# Editing a helical minibinder against a Dabb family protein

The surface this minibinder covers is mostly helical, a patch of nonpolar side chains bordered by polar and charged ones. It belongs to the target, a Dabb family protein from the PVC group. All structures here are computed, so every effect on binding is a prediction rather than a measurement.

Target: MIIHTVMFSLKHPAGSAEEKSFMLTAKALAMLPMVQGLQVLRQVSEKCEYDFALSMQFADQSAYDAYHVHPGHVTFVEKAWKSQVEKFQEADFALYQ

Starting binder: DPNEKKQERIQLKRELEQLLKQLISQLKENESGNGKEEEEEAIKDAIEVLEELLKWFEEAIEEPEQ

Folding the sequences together gives this model.
């Protein structure tokens, strides 16, 4: 199991229609066949600069690799993420063995 | 519960379709008026993302999780 997380902020004003549309679009990533447990999250810590996060899980490395080349993911990155995300930090995990 | 997850997916699909209709309407208004090129490109990009992602809702709805 791989846990994929990305903390991020948007170029849009807080509470804007554009922010709400981006988050609704991000929720659609849950429909990709390898994506499990998708959560679209709001930051609640004053210690962290990122306003939001995406969290999702993949059954194994093969599912994770397939996600990266999947047309739904590729289009989301190229047409939504790159233009609307101001900054981000990715962190990916496996169970500590 | 598979039926609950199926209904959640149907509801999300409806919300995305509503957003898609809104964006298409905005694009038509922008093209017939003096809309900015940057705004038009952003609307087209948003439509493209939604159309691509909506393709996968049909498959997810037809094959519920076990």
């Amino acid at each position: 199991m791989i846990i994929h997380t990305v903390m991020f902020s948007l170029k849009h004003p807080a509470g804007s229609a554009e922010e709400k549309s981006f988050m609704l679009t991000a929720k659609a990533l849950a429909m990709l066949p390898m994506v499990q447990g998708l959560q679209v999250l709001r930051q609640v810590s004053e210690k962290c600069e990122y306003d939001f996060a995406l969290s999702m899980q993949f059954a194994d490395q093969s599912a994770y690799d397939a996600y990266h080349v999947h047309p739904g993911h590729v289009t989301f990155v190229e047409k939504a993420w790159k233009s609307q995300v101001e900054k981000f930090q990715e962190a990916d995990f496996a169970l500590y063995q | 519960d598979p039926n609950e997850k199926k209904q959640e997916r149907i509801q999300l699909k409806r919300e995305l379709e509503q957003l898609l209709k809104q964006l298409i309407s905005q694009l038509k208004e922008n093209e017939s008026g003096n809309g900015k090129e940057e705004e038009e490109e952003a609307i087209k990009d948003a439509i493209e993302v939604l159309e691509e992602l909506l393709k996968w809702f049909e498959e997810a709805i037809e094959e519920p999780e076990q």

The binder's first helix initially lies along target S21, L24, K27, A28 and M31, while its second stretches from target K79 across T25 to L32 and H70. Each candidate edits the incumbent, the best design so far, and is judged against it. Edited positions always belong to the binder.

## Candidate 1

Binder R9 touches target M31, D45 pairs with K79, L53 meets A28 and G72, and F57 covers A28 and M31. Which way does R9→L/D45→G/L53→I/F57→L move binding?

Prediction: Sharply downward, with no reliable bound arrangement. Glycine removes a salt bridge and may loosen the second helix, but no single edit can be blamed.

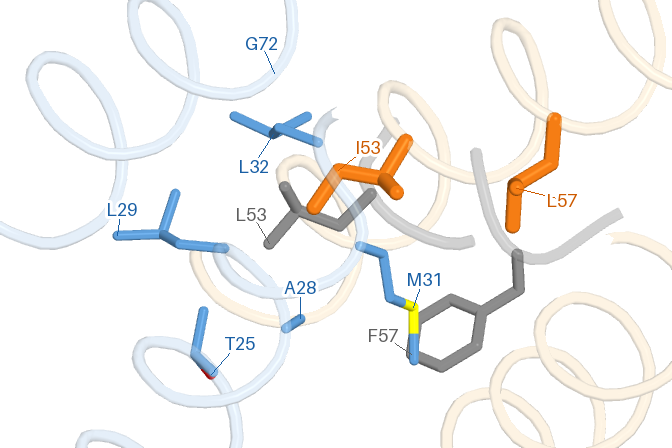
L53→I/F57→L near target A28, M31 and G72, with old side chains gray, new ones orange and target residues blue. Only one of the repeated predictions is pictured each time, with dashes for its possible hydrogen bonds; only those that persist from model to model count as bonds in the text.

## Candidate 2

Binder E52 rests on target P71 and T75, while R9, L53 and F57 together cover A28, M31 and G72. Does R9→W/E52→Q/L53→Y/F57→N improve binding?

Prediction: No, it becomes far worse, and the binder's placement is uncertain. Tyrosine may crowd the site, while asparagine gives up nonpolar surface.

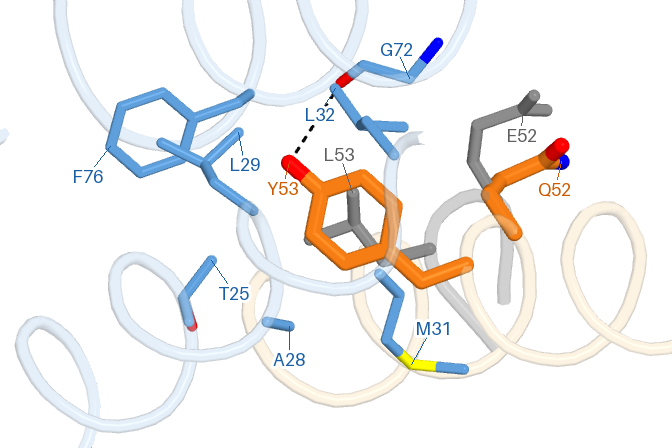
E52→Q/L53→Y beside target A28, L32 and G72.

## Candidate 3

Binder L12 touches target K27, W56 lies against M31, L32 and H70, and F57 meets A28 and M31. Does L12→I/W56→T/F57→M help or hurt?

Prediction: It hurts badly. No convincing complex emerges, perhaps because two broad aromatic surfaces disappear together.

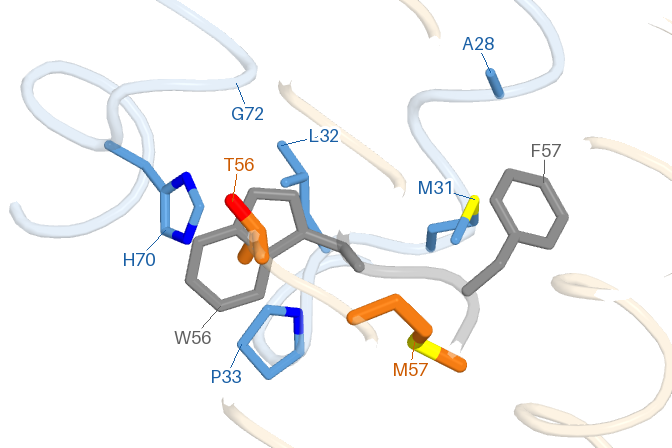
W56→T/F57→M near target M31, L32 and H70.

## Candidate 4

Binder E15 touches target L24, and L53 meets A28 and G72; binder Q26 and A46 lack steady partners. What is the likely effect of E15→K/Q26→I/A46→D/L53→I?

Prediction: Likely a gain, and this becomes the incumbent. The binder shifts. Its D46 hydrogen-bonds to target S21, Q84 and the F22 backbone, I26 reaches A17 and K20, K15 meets M31, and I53 adds L32. Binder L12 and L16 lose their original packing, while L19 gains target A28, and Q22 and L23 gain L24. Aspartate plausibly provides a polar anchor that alanine cannot, though its contribution is not isolated.

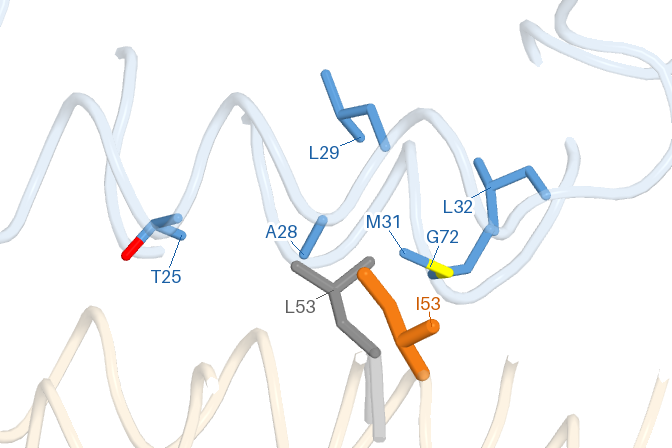
L53→I among target A28, L32 and G72.

## Candidate 5

Binder D46 holds those hydrogen bonds, L50 sits on target T25 and A28, and E52 touches T75. In which direction does D46→Q/L50→S/E52→V shift binding?

Prediction: Steeply downward. Binder Q46 keeps the hydrogen-bond partners and adds the target's E18 backbone, and V52 retains T75, but S50 only grazes its neighbors. Losing leucine's bulk or the negative charges may outweigh the added bond.

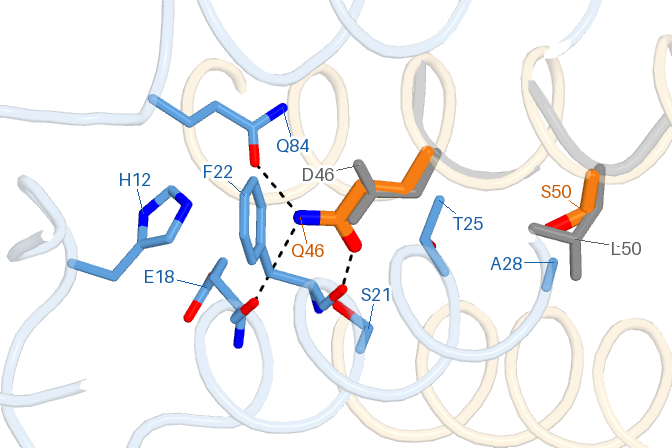
D46→Q/L50→S facing target S21, F22, T25, A28 and Q84.

## Candidate 6

Binder L12 now rests on target M31, which F57 only brushes; Q22 meets target L24, and E48 pairs with K79. Is binding improved by L12→V/Q22→D/E48→D/F57→P?

Prediction: No, it worsens. Binder V12 keeps its contact and D48 its salt bridge, but D22 and P57 have no lasting partners. Aspartate may be too short at 22, and proline may disturb the helix.

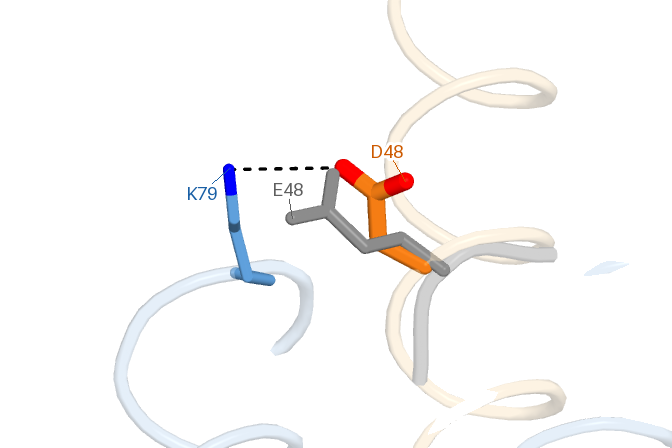
E48→D opposite target K79.

## Candidate 7

Binder L12 touches target M31, D46 bonds to S21, F22 and Q84, and W56 lies against P33 and hydrogen-bonds to H70. Is L12→I/D46→T/W56→I helpful or harmful?

Prediction: Very harmful, leaving no dependable docking. Removing both the carboxylate and the indole ring may loosen two separate attachment points.

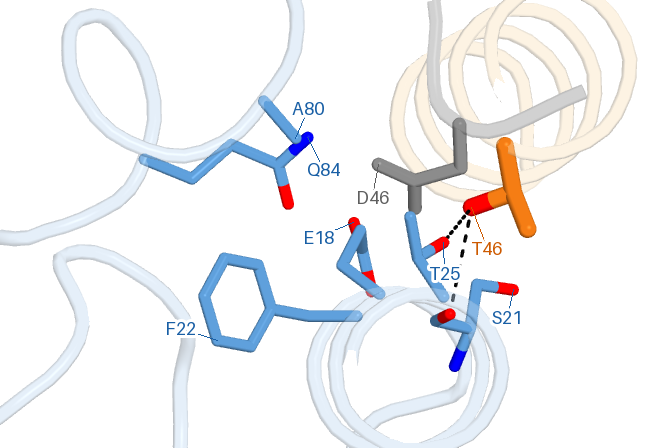
D46→T near target S21, F22 and Q84.

## Candidate 8

Binder L16 skims target A28 and M31, L19 rests on A28, and I43 on S21; binder E38 has no steady partner. What should we expect from L16→F/L19→I/E38→D/I43→V?

Prediction: Likely a loss. Binder F16 settles onto target A28 and M31, and I53 gains M31, but I19 switches to L24, V43 hardly reaches S21, K15 loses M31 and I26 loses A17. The larger ring may gain contact at its neighbors' expense.

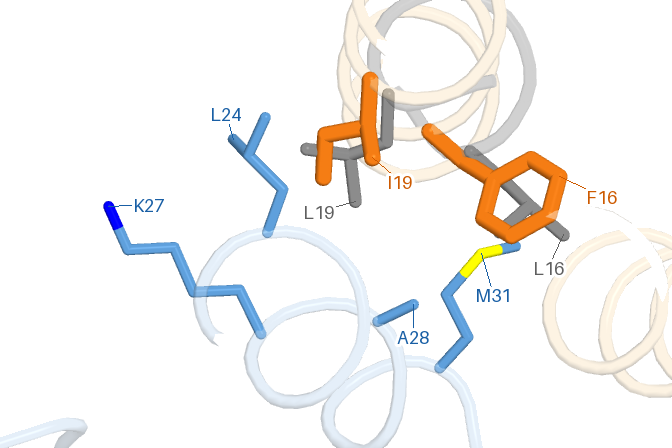
L16→F/L19→I alongside target L24, A28 and M31.

## Candidate 9

Binder A42 lightly brushes target H12, E18 and Q84. Which way, if any, does A42→T move binding?

Prediction: Neither way, so the incumbent stays. Threonine fits against target E18 and Q84, while binder E48 loses its packing against K79. These changes may offset each other.

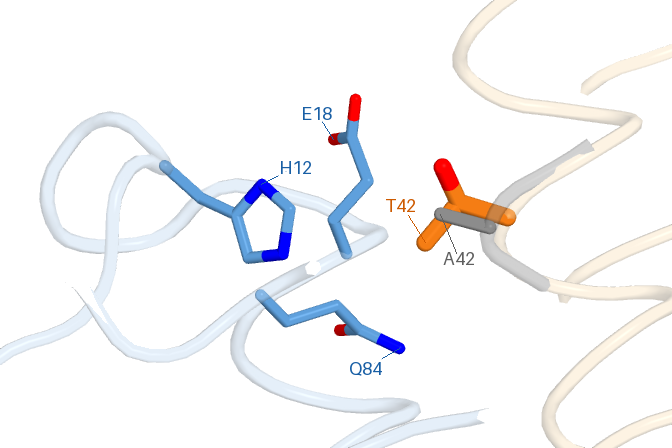
A42→T beside target H12, E18 and Q84.

## Candidate 10

Binder D45 and E48 touch target K79, the latter through a salt bridge, and D46 holds its polar network. Does D45→S/D46→S/E48→D strengthen binding?

Prediction: No, it is much weaker. Binder S46 hydrogen-bonds to target T25 instead of S21, F22 and Q84, while S45 and D48 scarcely reach K79. The shorter side chains probably cannot span the same gaps.

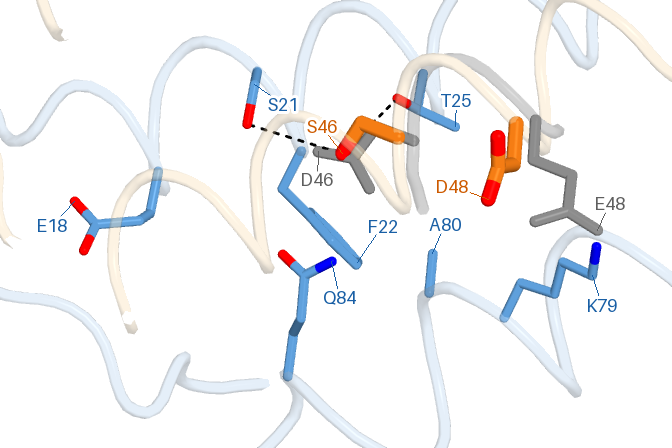
D46→S/E48→D near target S21, T25, K79 and Q84.

## Candidate 11

Binder L16 makes only glancing contact with target A28 and M31. Does L16→T hurt or help?

Prediction: It helps, and the edit is kept. Threonine merely brushes target M31, and binder I53 loses its contact with G72, so the contacts do not explain the gain.

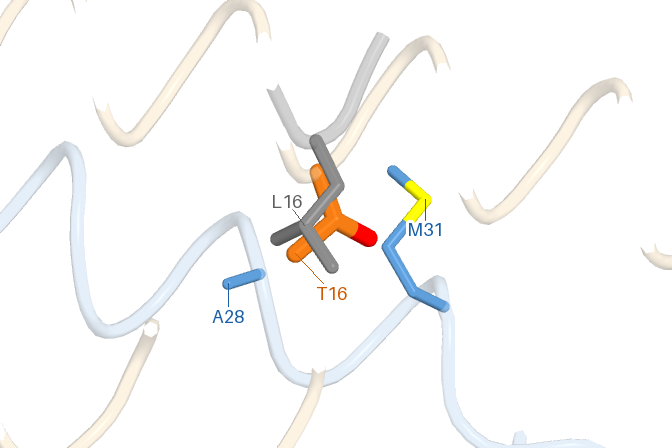
L16→T next to target A28 and M31.

## Candidate 12

Binder G33 has no steady partner, and E39 lies against target E18, another negative residue. What is the likely result of G33→A/E39→A?

Prediction: Likely stronger binding, and both edits carry forward. Binder A39 still touches target E18, presumably without the repulsion. Binder A33 remains unengaged but may steady the first helix, so either edit could contribute.

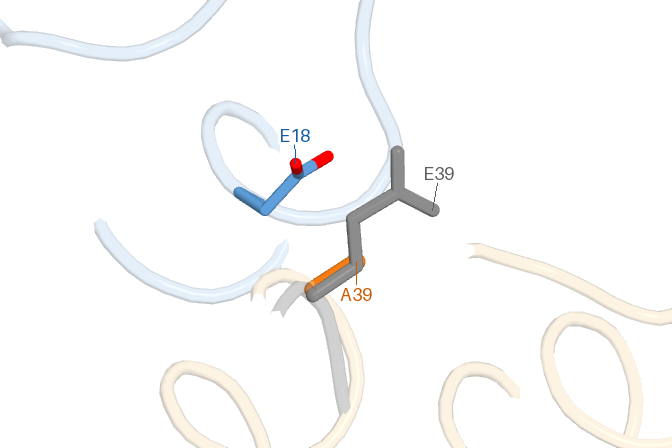
E39→A opposite target E18.

## Candidate 13

Binder L12, on the first helix, rests against target M31. Does L12→R send binding up or down?

Prediction: Down. Arginine finds no steady partner. Binder T16 and L20 pick up target M31, but K15, L19 and Q22 lose M31, A28 and L24 respectively, suggesting that the helix sits less well in this design.

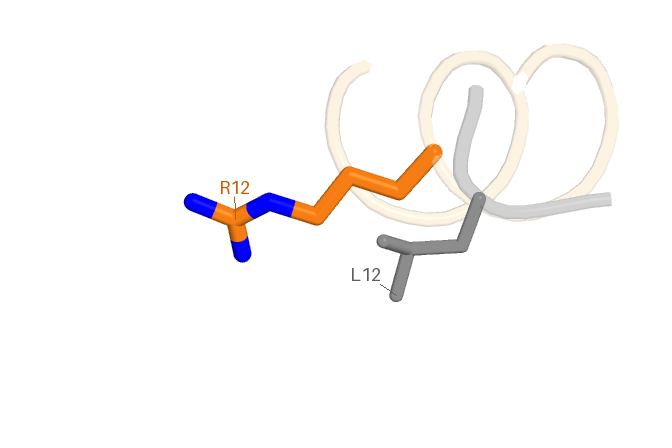
L12→R with the old binder laid onto the new pose and no target residue near enough to draw.

## Candidate 14

Binder A39 touches target E18, and I43 rests on S21. Does A39→Y/I43→Q improve binding?

Prediction: No, it deteriorates greatly, and the binder cannot be placed with confidence. Tyrosine may be too bulky here, and glutamine may replace isoleucine's packing poorly.

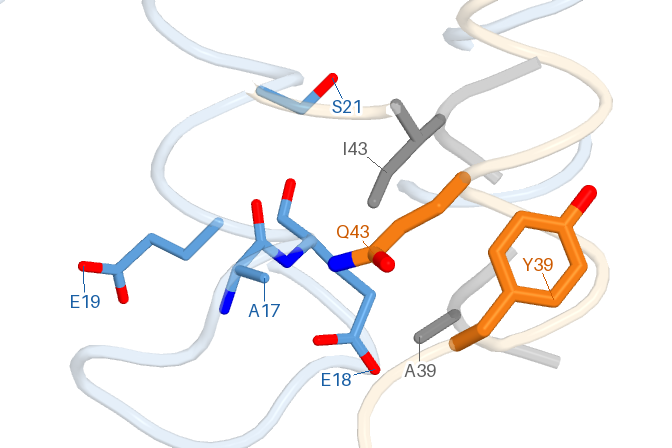
A39→Y/I43→Q laid onto the earlier design's pose, near target E18 and S21.

## Candidate 15

Binder L12 touches target M31, while binder R9 and N30 have no stable contacts. Would R9→L/L12→R/N30→I help or hurt?

Prediction: It helps, giving a new incumbent. Binder R12 lies against target M31 and hydrogen-bonds to the M31 and L32 backbone. Binder I30 takes over target A17 from I26, and L9 stays unengaged. Since L12→R alone is unfavorable, the accompanying edits evidently matter, perhaps because I30 seats the helix so that arginine can reach the backbone.

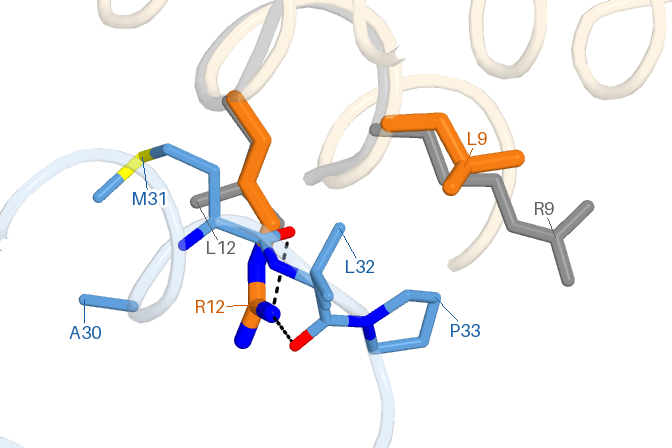
R9→L/L12→R near target M31, L32 and P33.

## Candidate 16

Binder K15 touches target M31, Q22 meets L24, and D46 bonds to S21, F22 and Q84. What is the probable effect of K15→L/Q22→Y/D46→I?

Prediction: Likely a large loss, with no trustworthy bound structure. Isoleucine's side chain cannot form aspartate's hydrogen bonds, a plausible cause, although the other edits may share the blame.

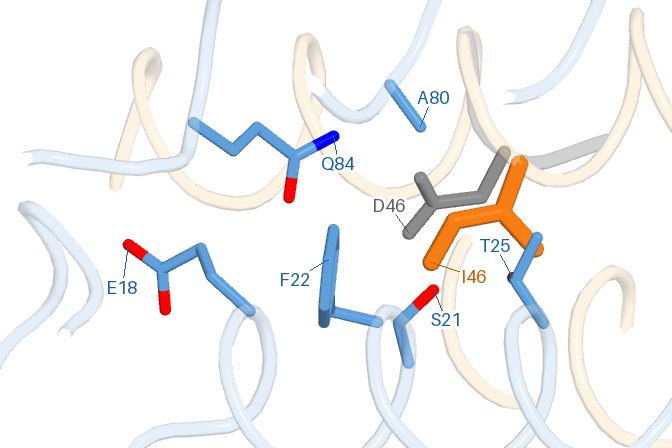
D46→I laid onto the earlier design's pose, beside target S21, F22 and Q84.

## The resulting design

Candidate 15 is the best overall, predicted to bind far better than the start and with a confidently modeled interface. It carries R9→L/L12→R/E15→K/L16→T/Q26→I/N30→I/G33→A/E39→A/A46→D/L53→I.

Final binder: DPNEKKQELIQRKRKTEQLLKQLISILKEIESANGKEEAEEAIKDDIEVLEEILKWFEEAIEEPEQ

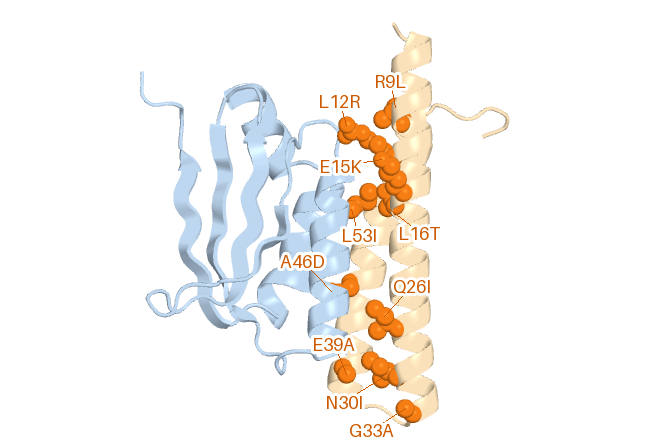
The final complex, with the target pale blue, the binder pale orange and side chains that differ from the start as orange spheres.

## What this target wants

On the binder's second helix, the predictions favor aspartate at 46, bonding to target S21, Q84 and the F22 backbone. Every candidate replacing that aspartate fares far worse, though always alongside other edits. Nonpolar V49, L50 and I53 cover the target around T25, A28 and L32, while aromatic W56 and F57 meet target H70, P33 and M31. Acidic side chains at 45 and 48 suit target K79, and a small, neutral one at 39 suits target E18.

On the first helix, the predictions favor nonpolar side chains at 19, 23, 26 and 30, following the target from A28 to A17, and threonine over leucine at 16. Arginine at 12 is favored only in company, here with binder L9 and I30.

The modeled losses, mostly from combined edits, argue against putting glycine or proline into the second helix, removing its aromatic rings, shortening its polar or nonpolar anchors, or placing bulky tyrosine at 39 or 53.